# Mutating a minibinder against an Alteromonadales STAS/SEC14 domain-containing protein

The target is a STAS/SEC14 domain-containing protein from Alteromonadales.

Target sequence: MKQHGSYQLELRDRTIIVRFTAAWNRETAESMCRDFLELAQTLAAKPWACLVDLRDWGLGGPEVMEPIFEVNHWCAANNQQFEAVVCSKQLQQFFIQQLHTALPNTESRFFETEAEALDWLNDKGFC

Starting minibinder: MSSSLSSLALLFRYLRALFAFVLEKHDELDDLDDDEKFKKIKKSKKFKKKLKEFKKMQKKVDQ

Modelled complex:
């Protein structure tokens, strides 16, 4: 697969928001993971949260999931408390649920919209 | 945690196998929306076996 797909990162207070777009290859996943970790390292000393918006994501091959799983392992060791996932497709939910096994102490929930996800994180004291 | 790197590599092998199977079968199906494709894949014996193998390996790593 050629370099394909994109992502957007945004930091709001102690919540990292990441939005996935189109089908990914490994290079896109590795790029996202590097950029995500750069932000997350600035938050790692205290609790923080993540919102992942997958509504426009076109999936990726198995090689895409490995870097994400490794980042999740790091996040679990570095104070990520919550993860809200905005997701419209069951296949995406299934993949994310398997990747969340690296986050055993992070509370995660699926939502249909960013607004609902942000409300939940706000109620938890983030964003 | 040094032994966990070796354990993670093995867990990744099972994860990769599960995801590769699901994506391959999803790409092979036509004339269904994405959720209907995944619903069909979940019913297969091979999917259930691969998921069980991944979950079993995950338990070993988490010990």
């Amino acid at each position: 697969m050629k370099q394909h797909g994109s992502y957007q990162l945004e930091l709001r207070d102690r919540t990292i928001i990441v939005r996935f777009t189109a089908a990914w290859n490994r290079e896109t996943a590795e790029s996202m993971c590097r950029d995500f970790l750069e932000l997350a390292q600035t938050l790692a000393a205290k609790p923080w949260a993540c919102l992942v918006d997958l509504r426009d994501w076109g999936l990726g091959g198995p090689e895409v999931m490995e870097p994400i799983f490794e980042v999740n392992h790091w996040c679990a060791a570095n104070n990520q408390q919550f993860e809200a996932v905005v997701c419209s497709k069951q296949l995406q939910q299934f993949f994310i649920q398997q990747l969340h096994t690296a986050l055993p102490n992070t509370e995660s929930r699926f939502f249909e919209t960013e607004a609902e996800a942000l409300d939940w994180l706000n109620d938890k004291g983030f964003c | 945690m040094s032994s966990s790197l070796s354990s993670l590599a093995l867990l990744f092998r099972y994860l990769r196998a599960l995801f590769a199977f699901v994506l391959e079968k999803h790409d092979e199906l036509d004339d269904l929306d994405d959720d209907e494709k995944f619903k069909k894949i979940k019913k297969s014996k091979k999917f259930k076996k691969k998921l069980k193998e991944f979950k079993k390996m995950q338990k070993k790593v988490d010990q």

All structures and binding effects here are computed predictions, not measurements.

## Helix 1 and helix 3

The R16L variant is predicted to bind less strongly than the starting design. On binder helix 1, R16 forms a salt bridge with target E66, whereas leucine rests against target P62. The new nonpolar contact apparently does not repay the lost charge pair, so R16 stays.

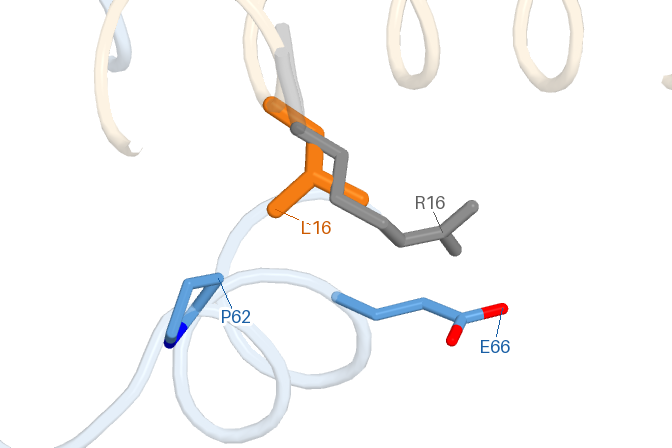
R16L beside target P62 and E66, with the old side chain gray, the new one orange and target residues blue. Throughout, dashed lines are the polar contacts of just the one model drawn; a bond that most other predictions lack is treated as absent in the text.

On this prediction, F19S with L51Y would make binding far weaker. In the starting design, binder F19 nestles among target P62, M65, F95 and Q98, while L51 on helix 3 meets target F94. The variant cannot be placed reliably on the target and is dropped. Replacing a large ring with a small polar group is a plausible cause, though the two mutations are not separated.

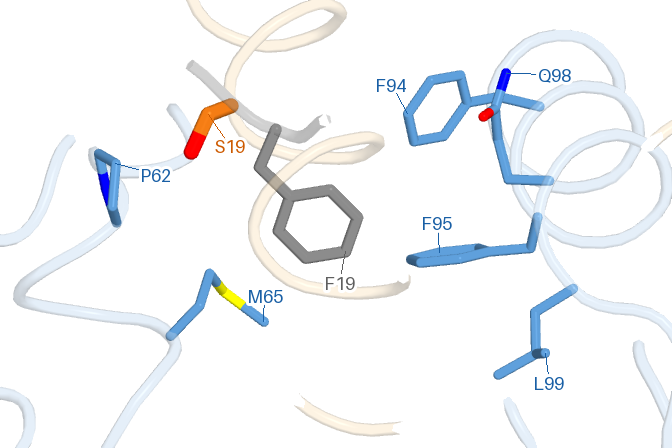
F19S with target P62, M65, F94, F95, Q98 and L99.

Adding F54Y to the starting design leaves its modelled grip about the same. On helix 3, F54 only grazes target Q98 and T101, while tyrosine hydrogen-bonds to the Q98 backbone and to T101. Those bonds may merely offset the cost of taking the hydroxyl out of water. F54 stays.

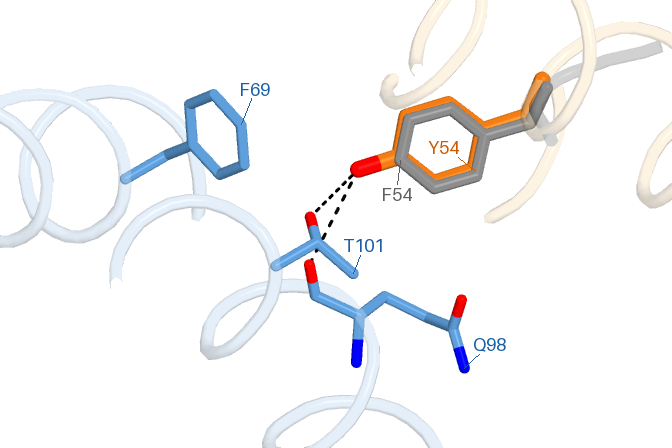
F54Y with target F69, Q98 and T101.

Think of F12W as a large upgrade to predicted binding. On helix 1, F12 lies against target E66, F69 and E70, whereas tryptophan covers M65, E66 and F69. Binder L15, F19 and F54 gain contacts with target Q98, L99 and T101 respectively, although the R16 salt bridge and F19's contact with target P62 are lost. The larger ring may settle the binder into better nonpolar packing. This becomes the best design so far.

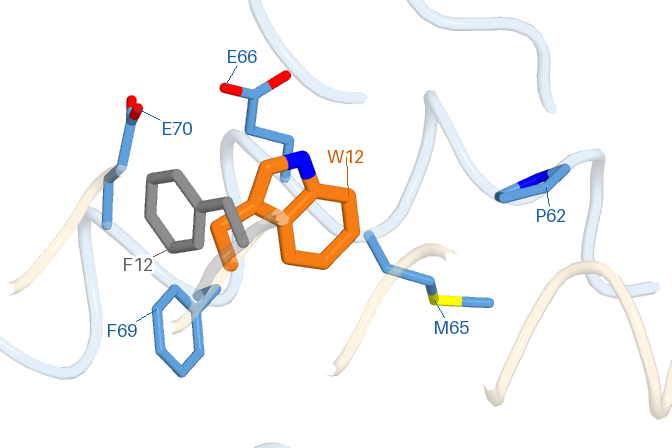
F12W with target P62, M65, E66, F69 and E70.

## The flanks of helix 1 and the chain ends

The variant carrying L8N and L23E is expected to bind about as strongly as the best design so far. Binder L8 touches target F69 and H73, and asparagine keeps only H73. Binder L23 sits against target G61, P62 and F95, while glutamate just brushes G61 and P62. Binder H26 gains a contact with target L59, which may compensate for the thinner packing. Neither mutation is kept.

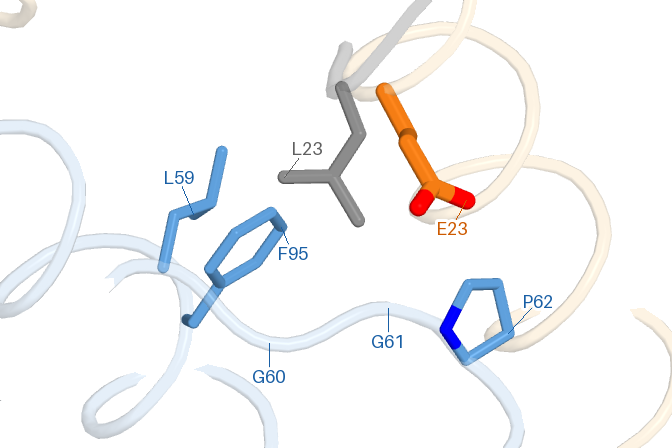
L23E with target L59, G60, G61, P62 and F95.

By this calculation, L5E would make essentially no difference to binding. Neither side chain at this early helix 1 position holds a lasting contact with the target, which probably explains why a charge is tolerated. L5 stays.

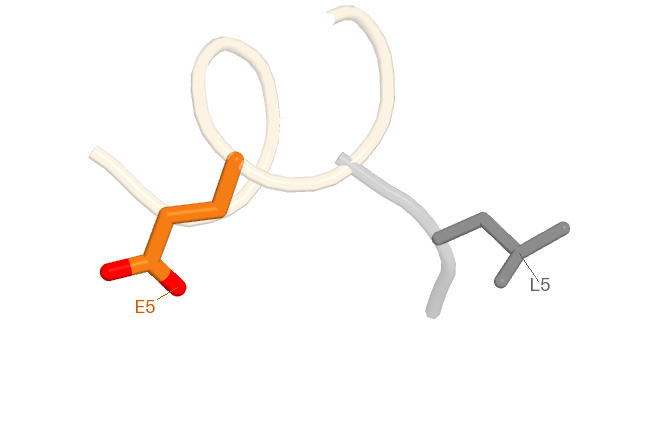
L5E, with the old binder laid onto the new pose and no target residue near enough to draw.

Grafting S3L and D62M onto the best design so far improves its predicted grip. Neither original residue engages the target steadily. In the binder's opening loop, L3 now hydrogen-bonds through its backbone to target H73, and M62 on helix 3 lightly touches target T101 and P104. A backbone bond does not require leucine, so any effect of that side chain may be indirect. Neither mutation can be credited alone, and both are carried forward.

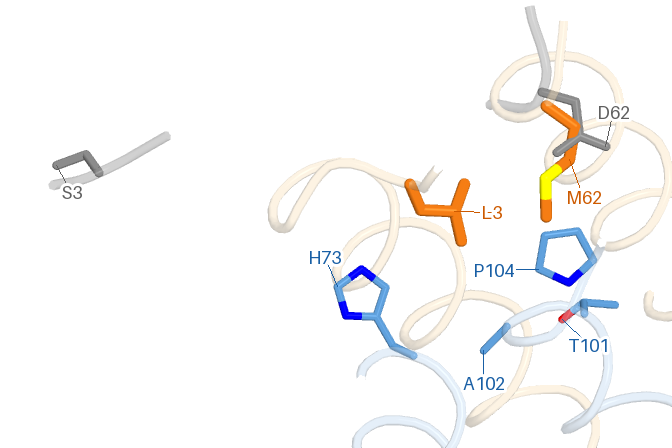
S3L and D62M with target H73, T101, A102 and P104, the old binder laid onto the new pose.

## The middle of helix 1 and the N-terminus

Think of L15I with R16H as a severe downgrade to computed binding. Beforehand, binder L15 lies between target F69 and Q98, and binder R16 leans on target P62. The variant finds no dependable binding position and is set aside. Isoleucine branches close to the backbone and may fit this helix poorly, while histidine lacks arginine's reach, so either could be responsible.

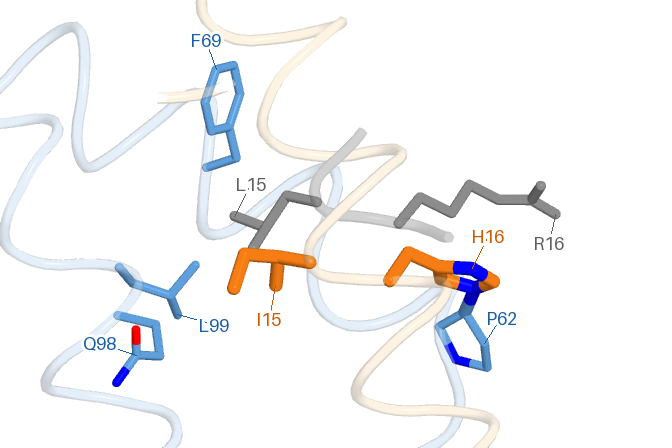
L15I and R16H with target P62, F69, Q98 and L99.

The variant combining M1S and A20D is predicted to bind about as well as the best design so far. Serine gives up binder M1's faint contact with target N105, and binder residue 20 skims target P62 as either alanine or aspartate. Both positions seem peripheral. A salt bridge from binder D34 to target K89 also disappears without evident cost. The pair is not adopted.

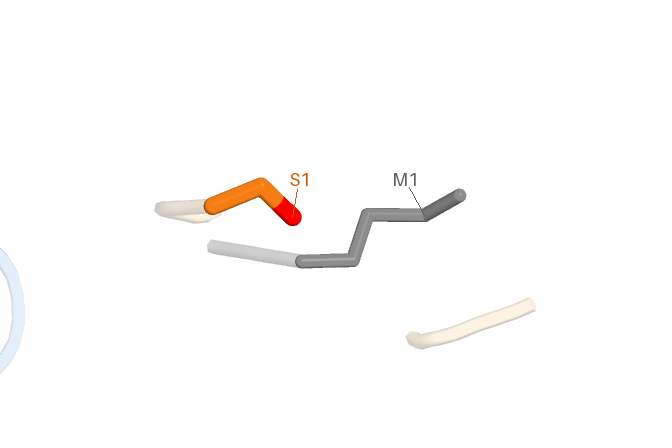
M1S, with no target residue close enough to draw.

On its own, M1S would leave predicted binding much the same. The glancing contact with target N105 goes again, suggesting that it contributes little. M1 stays.

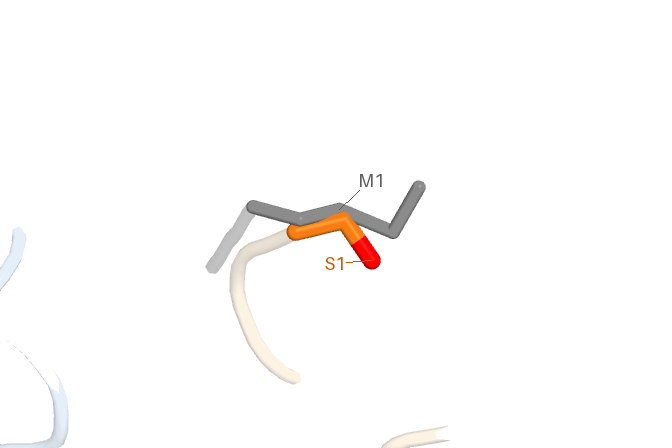
The M1S site, with no target residue within drawing range.

## Where helices 1 and 3 meet the target

Introducing F19W and F54I greatly loosens the modelled grip. Binder F19 fits among target M65, F95, Q98 and L99. Tryptophan keeps M65 and F95 but trades the others for G60 and P62, hydrogen-bonding to the G60 backbone. Binder F54 rests on target T101, whereas isoleucine scarcely reaches target Q98. Binder L23 also loses target G61 and P62, and the L3 backbone bond breaks. The bulkier ring may disturb the fit, though F54I could share the blame. New hydrogen bonds from binder Q58 to target Q98 and T101 do not rescue the variant, which is dropped.

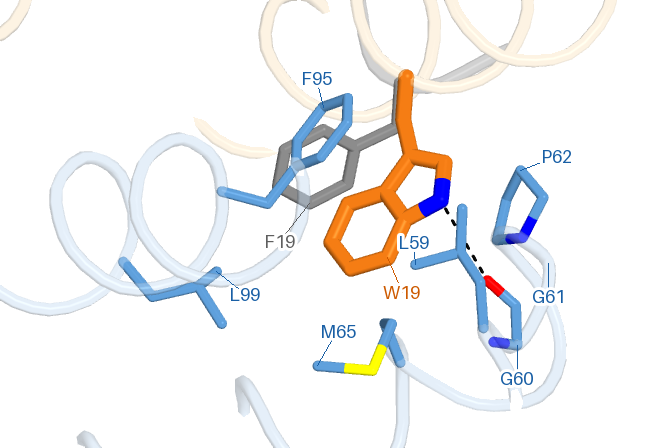
F19W with target L59, G60, G61, P62, M65, F95 and L99.

Count L51Y with Q58K as an upgrade to predicted binding. On helix 3, L51 by now only grazes target F94 and Q98, while tyrosine sits squarely against F94. Binder residue 58 meets target T101 as either glutamine or lysine. Binder M62 settles onto target P104, and binder K55 loses its hydrogen bond to target Q98. Aromatic packing on F94 is a plausible source of the gain, but it is not isolated. Both mutations are kept, and tyrosine's acceptance here points to F19S as the likelier cause of the earlier collapse.

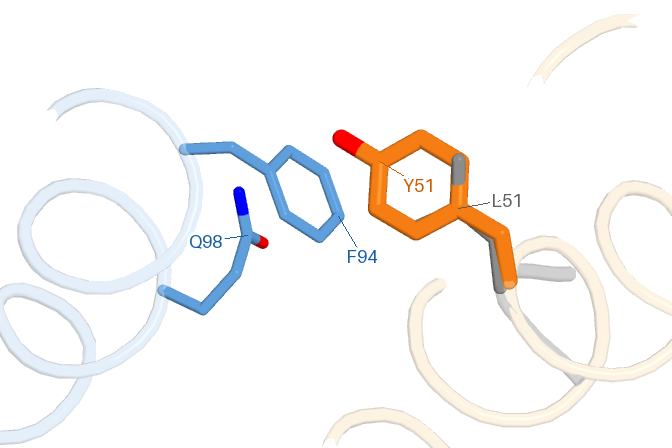
L51Y with target F94 and Q98.

## The patches around target F69 and Q90

The L8V variant is expected to bind about as strongly as the best design so far. Valine preserves leucine's contacts with target F69 and H73, so a somewhat smaller nonpolar side chain seems sufficient. L8 stays.

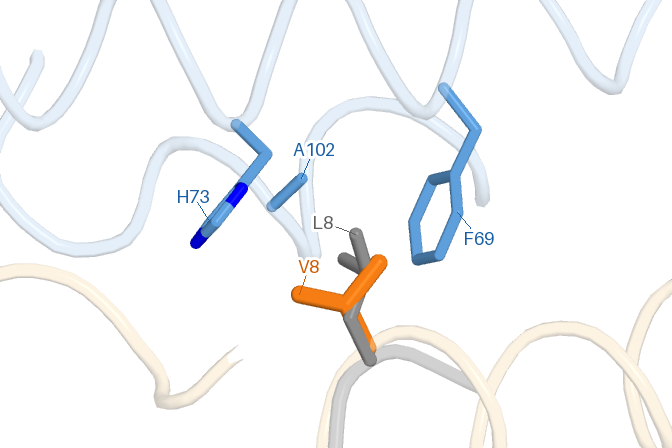
L8V with target F69, H73 and A102.

On this prediction, the reversion W12F would make binding no different to speak of. Phenylalanine keeps target M65, E66 and F69 but gives up P62, while binder R16 picks up P62 and regains its salt bridge with E66. That exchange may compensate, but the contacts do not fully explain why tryptophan mattered so much earlier. Its advantage appears to depend on the surrounding design. W12 stays.

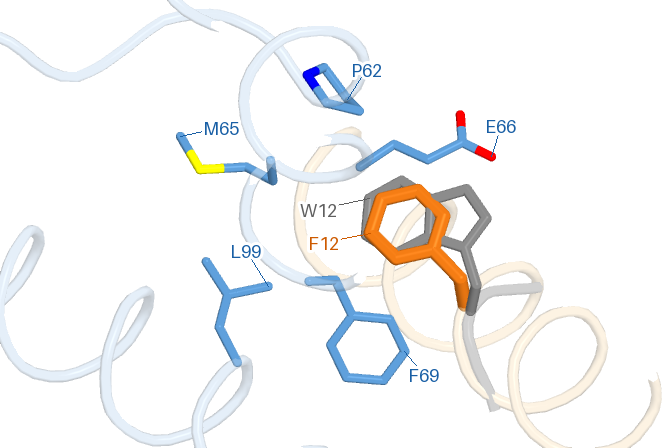
W12F with target P62, M65, E66, F69 and L99.

Putting F19R and D35L into the best design so far sharply loosens its predicted grip. Binder F19 occupies the largely nonpolar site formed by target M65, F95, Q98 and L99, and D35 on helix 2 hydrogen-bonds to the backbone of target Q90. No trustworthy arrangement emerges for the variant, and it is discarded. Burying arginine's charge is probably costly, although D35L may contribute.

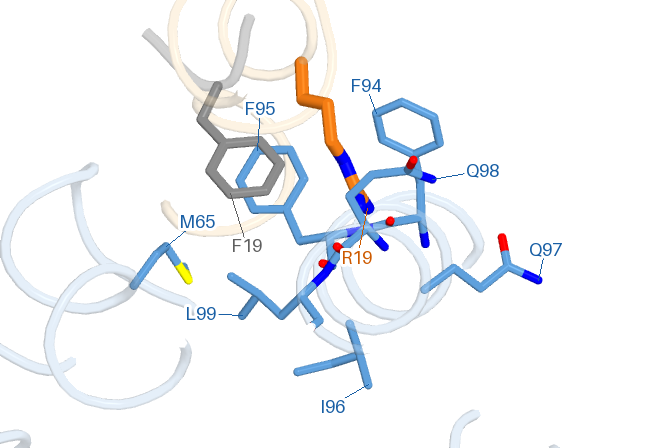
F19R laid onto the earlier design's pose, with target residues including M65, F95, Q98 and L99.

Think of L8A with D35L as a downgrade to computed binding. Alanine keeps target H73 but loses F69, and binder L11 and W12 lose target F69 and P62 respectively. Leucine at binder position 35 still touches target Q90, but its side chain cannot hydrogen-bond. Because L8N also lost F69 in a roughly neutral variant, the missing bond is a reasonable suspect, though neither mutation is tested alone. Neither is kept.

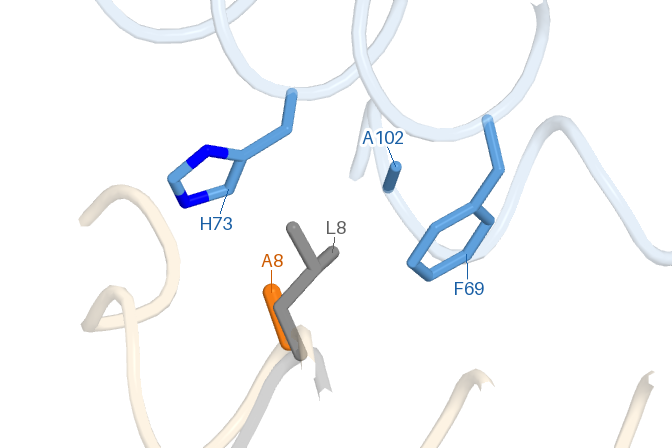
L8A with target F69, H73 and A102.

## The whole interface

The best design overall carries S3L, F12W, L51Y, Q58K and D62M. It is predicted to bind far better than the start, and its interface is modelled with confidence.

Final sequence: MSLSLSSLALLWRYLRALFAFVLEKHDELDDLDDDEKFKKIKKSKKFKKKYKEFKKMKKKVMQ

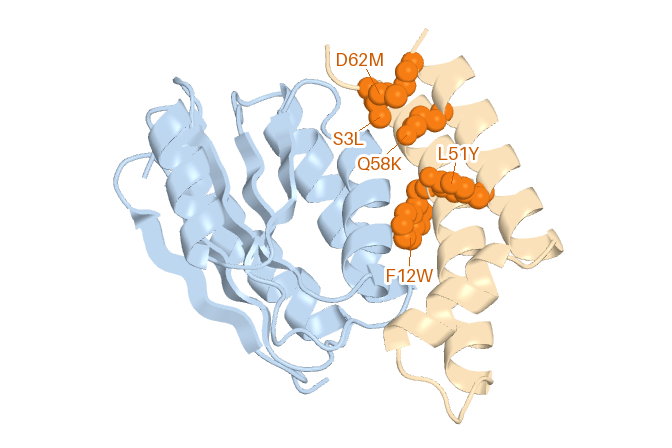
The final complex, with the target pale blue, the binder pale orange and side chains that differ from the start as orange spheres.

The predictions favor a nonpolar face on binder helix 1, with L8, L11, an aromatic residue 12 and L15 gathered around target F69. Valine serves at position 8, and either tryptophan or phenylalanine at 12 in the final design. They favor phenylalanine at 19, against target M65, F95, Q98 and L99. Every variant with a small polar, bulkier or charged residue there fares far worse, though each carries a second mutation.

Binder L18, F38, F47 and Y51 supply nonpolar and aromatic surfaces around target F94, while D35 offers a hydrogen bond to the target Q90 backbone. Near the chain ends, the predictions favor the pair L3 and M62, which reach target H73 and P104. They argue against replacing F19, against combining L15I with R16H or L8A with D35L, and against trading away the R16 salt bridge for leucine. Added hydrogen bonds alone do not ensure a predicted gain, especially when packing is lost to make them.